# Fitting an antibody Fv to a bacterial carrier domain

The starting design is an antibody Fv whose heavy chain (HC) and light chain (LC) both rest against a bacterial carrier domain-containing protein. All structures and binding outcomes here are computed predictions, with nothing measured in the laboratory.

Target: MTPDDFTRVIGEALTAVAPEIDPKSIEPGVSFRDQFDLDSMDFLNFVIALHKKLGIDIPEADYPRLYTLDNAVAYLASKAGAPRTADT

Starting design: VH: EVQLVESGGGLVQPGGSLRLSCAASGFPVSFYDMNWVRQAPGKGLEWVGEIKYFFGGSTTHYAESVKGRFTISRDDSKNSLYLQMNSLKTEDTAVYYCARLVPGKNESDNPEIRKSPWGQGTTVTVSS VL: DIVMTQTPLSLSVTPGQPASISCKSSQSLVDERGRIRLNWVLQKPGQSPQRLIYEASNRASGVPDRFSGSGSGTDFTLKISRVEAEDVGVYYCMQLLSNTTFGQGTKLEIK

The predicted pose of the binder on its target:
């Protein structure tokens, strides 16, 4: 999966939890909490949605790495073993 | 395993101060709204206050009975929650619990989190 | 503050019989996500509180299916279909919508 693929999946997971969010309006370096007024239960549901969509197990210790779009893309890419498509 | 352990209770005179600690293990305390709840002898449960999770601004809220006298704080590096109690009154005598009052959404995959949302409590006695 | 009112405050039940506890809030406990911000906890004698029901109707892990929660808005009920001796203790409803508050507690005893 590419960074754009992770961005799309993150946006889908966020809107599944908080339908008022426009994924195209996400500021990549700003925390989701500061942009969207999410509570901790909203965030837990977001993590569950990511797990369902990606099959990636996300330990609770790693949740702070999901607080911004940029960090979430980087984290999920590292856990998925981001494909080295240039090697094909 | 998930665990909350309160400490720092004891006997203190009216007008005194005491600091309670709550050590959390098995989950990051900064990710959850964390709470102090107390129970006076022979009485029901009374909420004392909360600290919001890290990206909720870490704001605190308090019951009117303790506002201005009690302060909640969190040290994320020690995975610990604190209750600073000043200007103590005899009516503050209680068992004090720290608690995570909401379930973790990974509870089906981590049963230890489901087993320990409340600590065992620490006793504060305010008496002359 | 949201006031939580439990009835009855004391309940004496013959083993094997049903029990029902009512909890009413001074305002709706439904949040902007449609979640019902009400939990039930049980404090058994000499123990710290333990979670029974979250979000009005979901049993916590390890809670027997004879316990059920229901309700919406401001009116909530905890039911025990068949009371057993291990069910003795004090039951609290609690709201988590704003500055958590507890009901007064309902003491369940076996007669």
């Amino acid at each position: 999966m590419t960074p754009d693929d992770f961005t799309r999946v993150i946006g889908e997971a966020l809107t599944a939890v908080a339908p008022e969010i426009d994924p195209k309006s996400i500021e990549p370096g700003v925390s989701f909490r500061d942009q969207f007024d999410l509570d901790s239960m909203d965030f837990l549901n977001f993590v569950i949605a990511l797990h369902k969509k990606l099959g990636i197990d996300i330990p609770e210790a790693d949740y702070p790495r999901l607080y911004t779009l940029d960090n979430a893309v980087a984290y999920l890419a590292s856990k998925a073993g981001a494909p080295r498509t240039a090697d094909t | 395993e998930v665990q909350l352990v309160e400490s720092g209770g004891g006997l203190v005179q009216p007008g005194g101060s005491l600091r309670l600690s709550c050590a959390a293990s098995g989950f990051p305390v900064s990710f959850y709204d964390m709470n102090w709840v107390r129970q006076a002898p022979g009485k029901g449960l009374e909420w004392v206050g909360e600290i919001k999770y890290f990206f909720g601004g870490s704001t605190t809220h308090y019951a009117e009975s303790v506002k201005g006298r009690f302060t909640i704080s969190r040290d994320d590096s020690k995975n610990s929650l604190y209750l600073q109690m000043n200007s103590l009154k005899t009516e503050d005598t209680a068992v004090y619990y720290c608690a995570r009052l909401v379930p973790g959404k990974n509870e089906s995959d981590n049963p230890e989190i489901r087993k320990s949302p409340w600590g065992q409590g620490t006793t504060v006695t305010v008496s002359s | 503050d949201i006031v939580m009112t439990q009835t009855p405050l004391s309940l004496s039940v013959t083993p094997g019989q049903p029990a029902s506890i009512s909890c009413k809030s001074s305002q709706s406990l439904v949040d902007e996500r449609g979640r019902i911000r009400l939990n039930w906890v049980l404090q058994k004698p000499g123990q710290s509180p333990q979670r029974l029901i979250y979000e009005a109707s979901n049993r916590a892990s390890g809670v027997p299916d004879r316990f059920s929660g229901s309700g919406s808005g401001t009116d909530f009920t905890l039911k025990i279909s068949r009371v057993e001796a291990e069910d003795v203790g004090v039951y609290y409803c609690m709201q988590l919508l704003s500055n958590t508050t507890f009901g007064q507690g309902t003491k369940l005893e076996i007669k």

Numbering is sequential along each chain, and residues without an HC or LC prefix belong to the target. The first HC loop lies against E60, F43, L44 and Y63, the second reaches R33, S40 and Y67, and the third meets M41. LC arginines pair with an acidic patch formed by E20, D39 and D42. Each round modifies the incumbent, the best design so far.

## The HC loops and the target's helices

What does HC P28L/F54E do, given that the proline rests on E60 and the phenylalanine on Y67?

The modelled interface improves greatly, and this variant becomes the incumbent. HC L28 touches E60 and A61 and makes a backbone hydrogen bond to E60, while HC E54 hydrogen-bonds to Y67. Leucine offers a backbone NH that proline lacks, which may help, though neither replacement is tested alone.

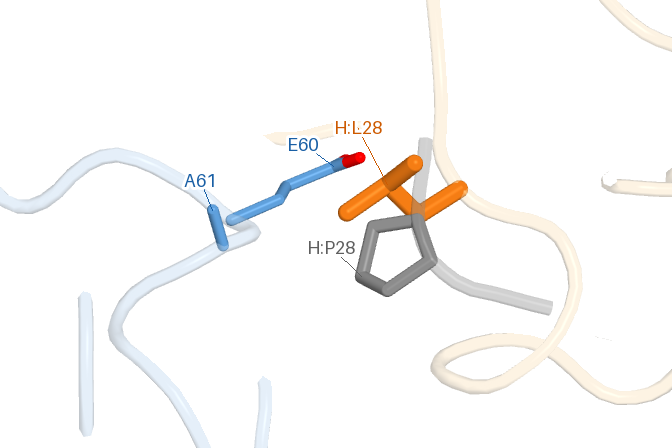
HC P28L beside E60 and A61, with the old side chain gray, the new one orange and target residues blue. In every panel, a dashed line is a polar contact in that particular model; some don't hold up in repeat predictions, and the text doesn't count them.

What about HC Y53P/G104R? The tyrosine hydrogen-bonds to the backbone of L38 and D39 and leans on D39, S40 and F43; the glycine grazes L44.

This pair is predicted to be strongly deleterious. HC P53 keeps only the S40 contact, and a salt bridge from HC R104 to E60 apparently cannot compensate.

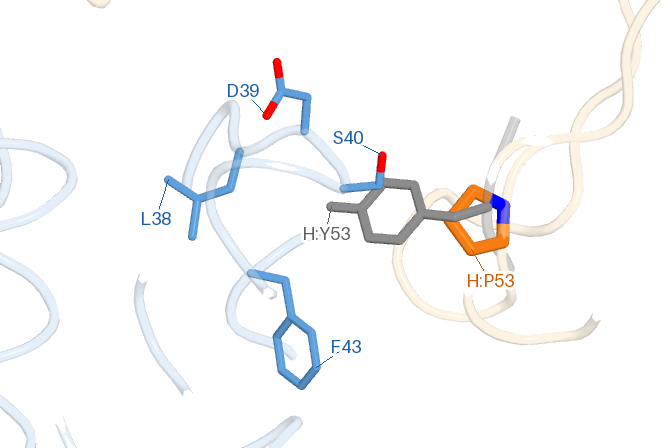
HC Y53P with L38, D39, S40 and F43.

How does HC F55V/G104A fare? The phenylalanine nestles among F32, R33, F43 and Y67, while the glycine just reaches L44.

The modelled interface deteriorates sharply. The binder shifts, HC V55 only brushes R33, and HC A104 finds no lasting contact. Valine is probably too short to fill the ring's place.

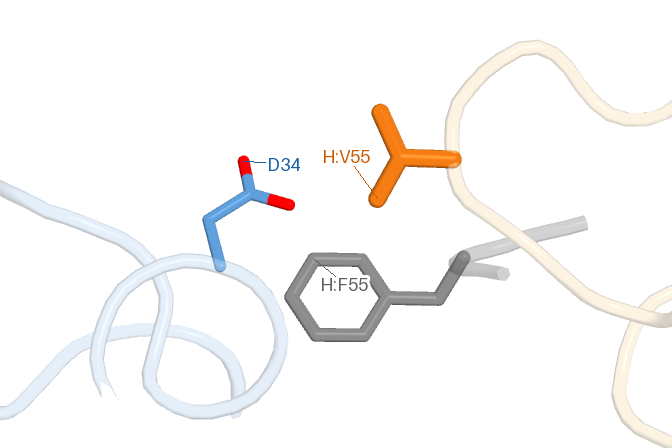
HC F55V near D34, with the old binder overlaid on the new pose.

## The LC and the acidic patch

What follows from LC R33G/R37K? LC R33 forms salt bridges with E20 and D42, touches A18 and hydrogen-bonds to the V17 backbone; LC R37 skims D39 and M41.

The change is predicted to be very harmful. The binder cannot be placed reliably, so its new contacts are unknown. Losing an arginine between two acidic groups is a plausible cause.

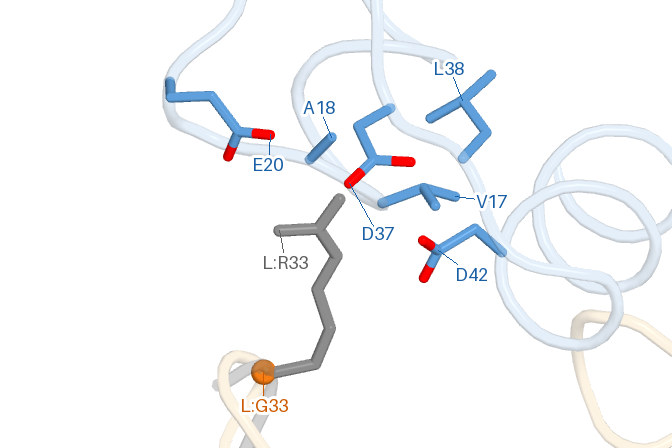
LC R33G near V17, E20 and D42, with the variant overlaid on the earlier pose.

## Around target S40 and its flanks

What happens with HC Y53L/V102I, where the tyrosine holds the backbone of L38 and D39 and the valine touches M41?

The replacements are predicted to diminish binding greatly. HC I102 still meets M41, but HC L53 trades the tyrosine's contacts for a backbone hydrogen bond to R33, and HC E54 loses its bond to Y67. The trouble therefore seems to lie in the second loop.

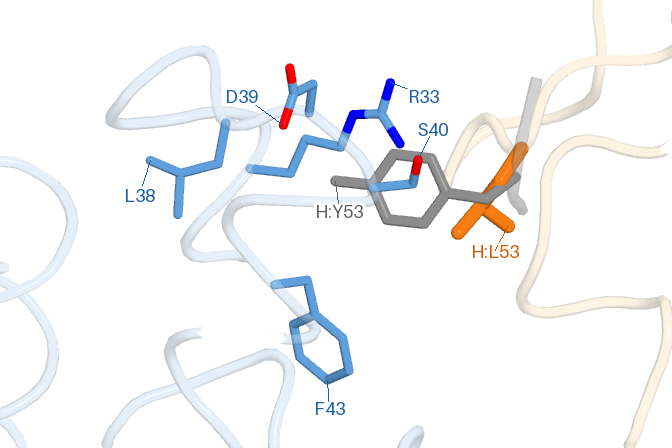
HC Y53L among R33, L38, D39, S40 and F43.

And HC D33S/Y53S? The aspartate hydrogen-bonds to S40, which the tyrosine also covers.

Here the modelled interface deteriorates badly. The pose moves, HC S33 has no stable partner, and HC S53 scarcely reaches S40. Shortening both side chains probably loosens the hold on that serine.

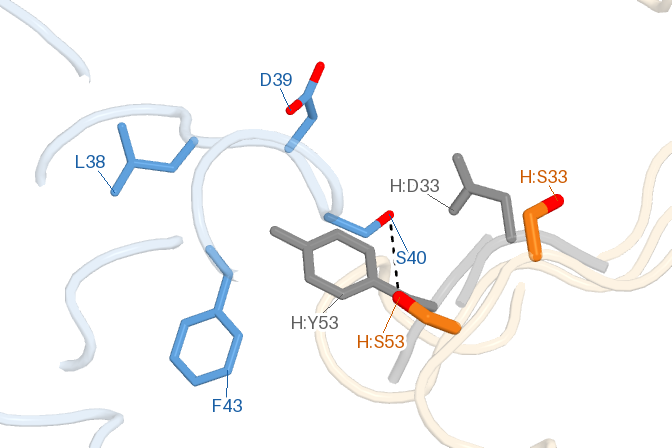
HC D33S/Y53S with L38, D39, S40 and F43.

What comes of HC F55D with LC R33V? The phenylalanine sits among F32, F43 and Y67, and the arginine pairs with E20 and D42.

The combination is predicted to be highly deleterious. The binder adopts a different pose, with HC D55 near the similarly charged D34 and LC V33 lacking any persistent contact. Both a hydrophobic anchor and a charged one appear to be lost.

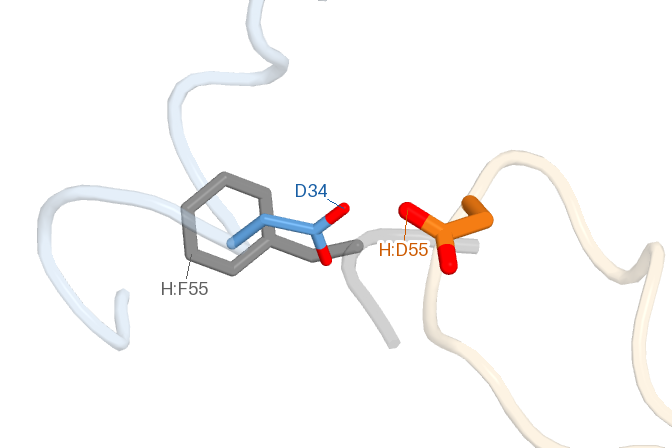
HC F55D near D34, with the old binder superimposed on the new pose.

How does the target respond to HC G104M with LC R33H, replacing the glycine near L44 and that same arginine?

The modelled interface deteriorates greatly. HC M104 settles on nothing, while LC H33 touches A18 and hydrogen-bonds to E20 and the D37 backbone. Histidine is mostly uncharged, and its hydrogen bonds may be poor substitutes for salt bridges.

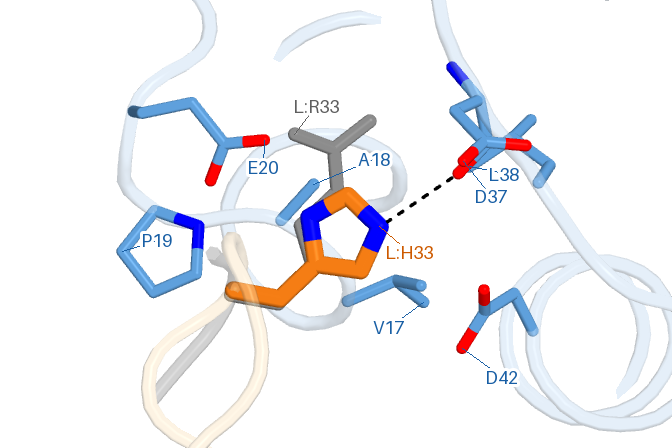
LC R33H near A18, E20, D37 and D42, with the old binder overlaid on the new pose.

What is the effect of HC Y32F/Y53S? HC Y32 touches and hydrogen-bonds to E60, and HC Y53 spans L38 to S40 and F43.

The pair is predicted to be harmful. HC F32 stays against E60 but has no hydroxyl to bond with it, and HC S53 hydrogen-bonds to S40. The lost hydroxyl, the reduced cover over D39 and S40, or both could be responsible.

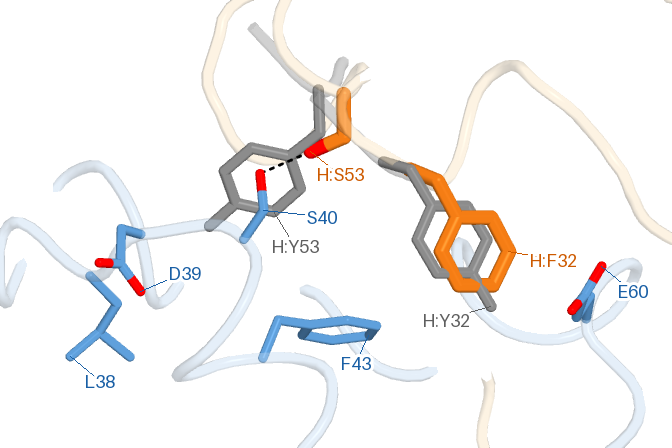
HC Y32F/Y53S with D39, S40, F43 and E60.

Where does HC F55I/G56N lead? The phenylalanine contacts F32, R33, F43 and Y67, and the glycine lightly touches R33.

It is predicted to diminish binding sharply. HC I55 retains R33 and Y67 but misses F32 and F43, and HC N56 makes no consistent contact. Hydrophobicity without the ring's reach seems insufficient.

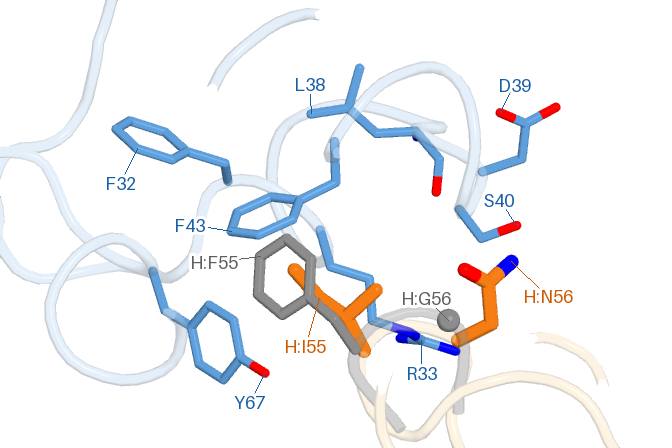
HC F55I/G56N with F32, R33, F43 and Y67.

## The edges near target E60 and E20

What does HC F31V do alongside LC E32R? The phenylalanine lies against E60, Y63 and P64, while the glutamate has no regular partner.

Together they are predicted to be beneficial, and both enter the incumbent. In a shifted pose, HC V31 keeps the same neighbours and LC R32 forms a salt bridge with E20. Reversing a negative charge beside the acidic patch is a likely contributor, though its share cannot be separated from the valine's.

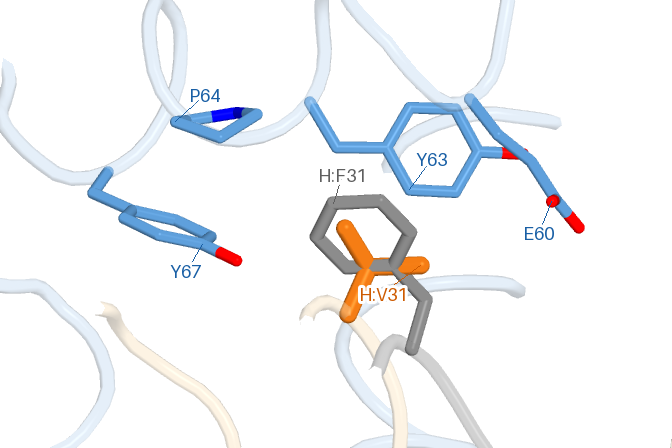
HC F31V with E60, Y63, P64 and Y67.

How about HC L28I/I113L? The leucine contacts E60 and A61, and the isoleucine grazes L44.

The exchange is predicted to be neutral, so the incumbent stays. HC I28 preserves the packing and backbone bond, and HC L113 only skims E60. These similar side chains seem to do much the same job.

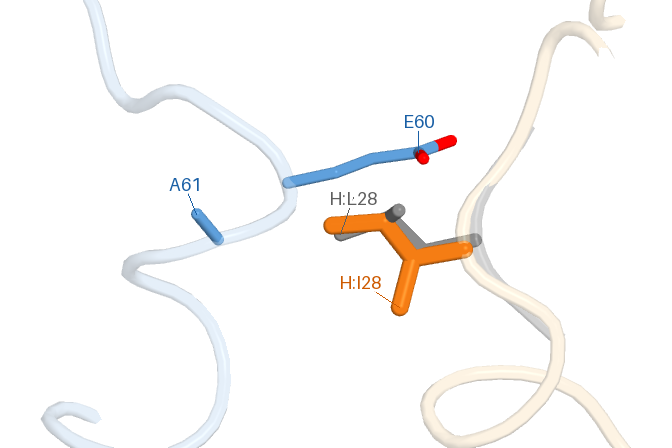
HC L28I beside E60 and A61.

## The second HC loop

What results from HC Y53S/G56L? The tyrosine now touches R33, D39, S40, F43 and Y67 and bonds to the L38 backbone; the glycine has no stable contact.

This round is predicted to boost binding, and the variant becomes the incumbent. The pose shifts: HC S53 hydrogen-bonds to S40, HC L56 covers D39 and S40, HC E54 regains its bond to Y67, and HC F55 again meets F32. Leucine may supply packing that the tyrosine gives up. That would explain why HC Y53S fares poorly in earlier rounds, although its companion replacements and background also differ there.

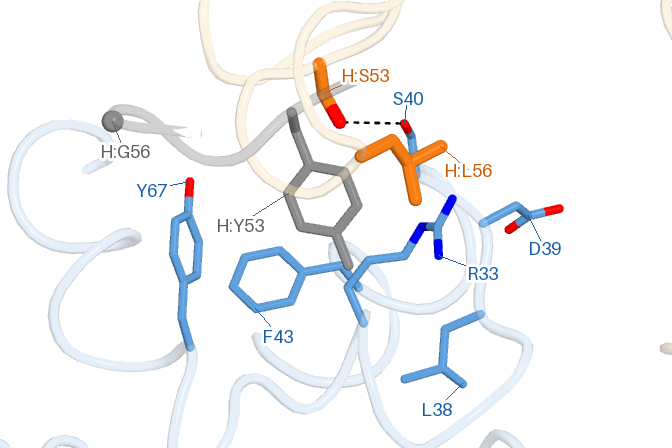
HC Y53S/G56L with R33, D39, S40, F43 and Y67.

What does HC S53N/L56D bring, when the serine bonds to S40 and the leucine lies over D39 and S40?

The modelled interface deteriorates. HC N53 touches S40 without the hydrogen bond, and HC D56 turns to R33, forming a salt bridge and a backbone bond. These gains apparently do not repay the losses at D39 and S40.

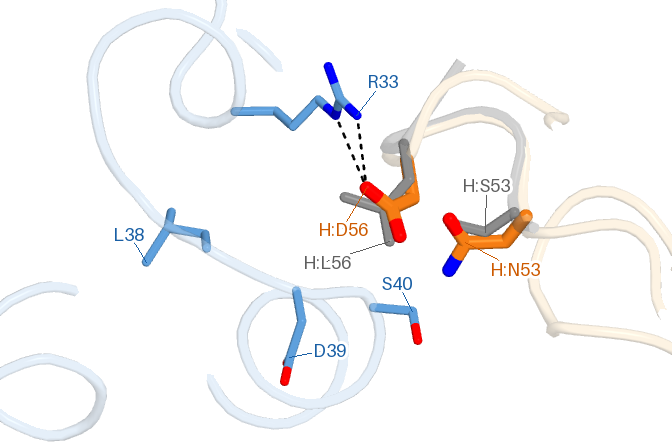
HC S53N/L56D with R33, L38, D39 and S40.

And HC S53D/F55V, which replaces that serine and the ring lodged among F32, R33, L38, F43 and Y67?

The pair is predicted to be very harmful. HC D53 leaves S40 for a salt bridge with R33, and HC V55 reaches only R33 and Y67. Again, the hydrophobic site is probably underfilled.

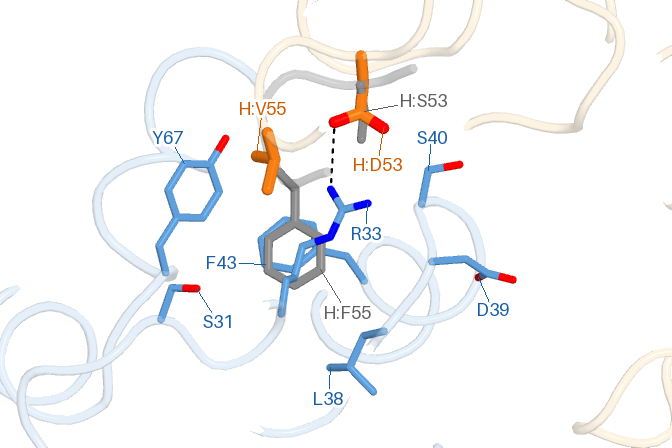
HC S53D/F55V with R33, L38, S40, F43 and Y67.

## The whole interface

The best design overall carries HC P28L/F31V/Y53S/F54E/G56L and LC E32R. Its interface is confidently modelled and is predicted to be far better than that of the start.

Final design: VH: EVQLVESGGGLVQPGGSLRLSCAASGFLVSVYDMNWVRQAPGKGLEWVGEIKSEFLGSTTHYAESVKGRFTISRDDSKNSLYLQMNSLKTEDTAVYYCARLVPGKNESDNPEIRKSPWGQGTTVTVSS VL: DIVMTQTPLSLSVTPGQPASISCKSSQSLVDRRGRIRLNWVLQKPGQSPQRLIYEASNRASGVPDRFSGSGSGTDFTLKISRVEAEDVGVYYCMQLLSNTTFGQGTKLEIK

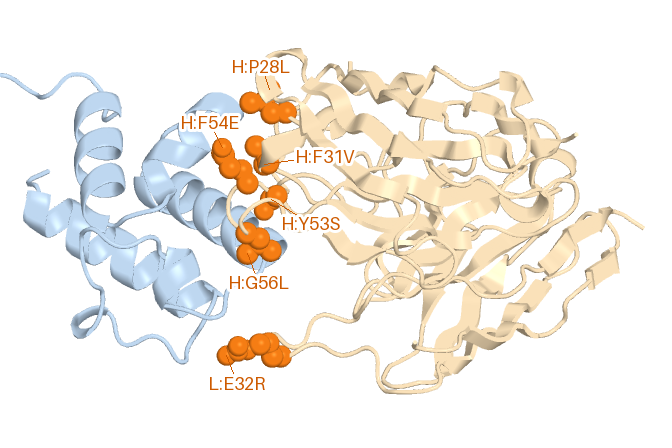
The final complex, with the target pale blue, the binder pale orange and side chains that differ from the start as orange spheres.

What does this target want from a binder?

The predictions favor an aromatic anchor, HC F55, among F32, F43 and Y67, together with arginines at LC 32, 33 and 35 facing E20, D37, D39 and D42. Around S40, they favor hydrogen bonds from HC D33 and HC S53 with nonpolar cover from HC L56. At E60, they favor leucine or isoleucine at HC 28 alongside the hydroxyl-bearing HC Y32.

Because the replacements come in pairs, individual preferences remain inferences. Still, the predictions argue against shrinking or charging HC F55, giving up the arginine at LC 33, or removing HC Y53 without supplying packing nearby. They also disfavor acidic residues at HC 53 or 56 that gain a salt bridge to target R33 at the expense of contact with S40.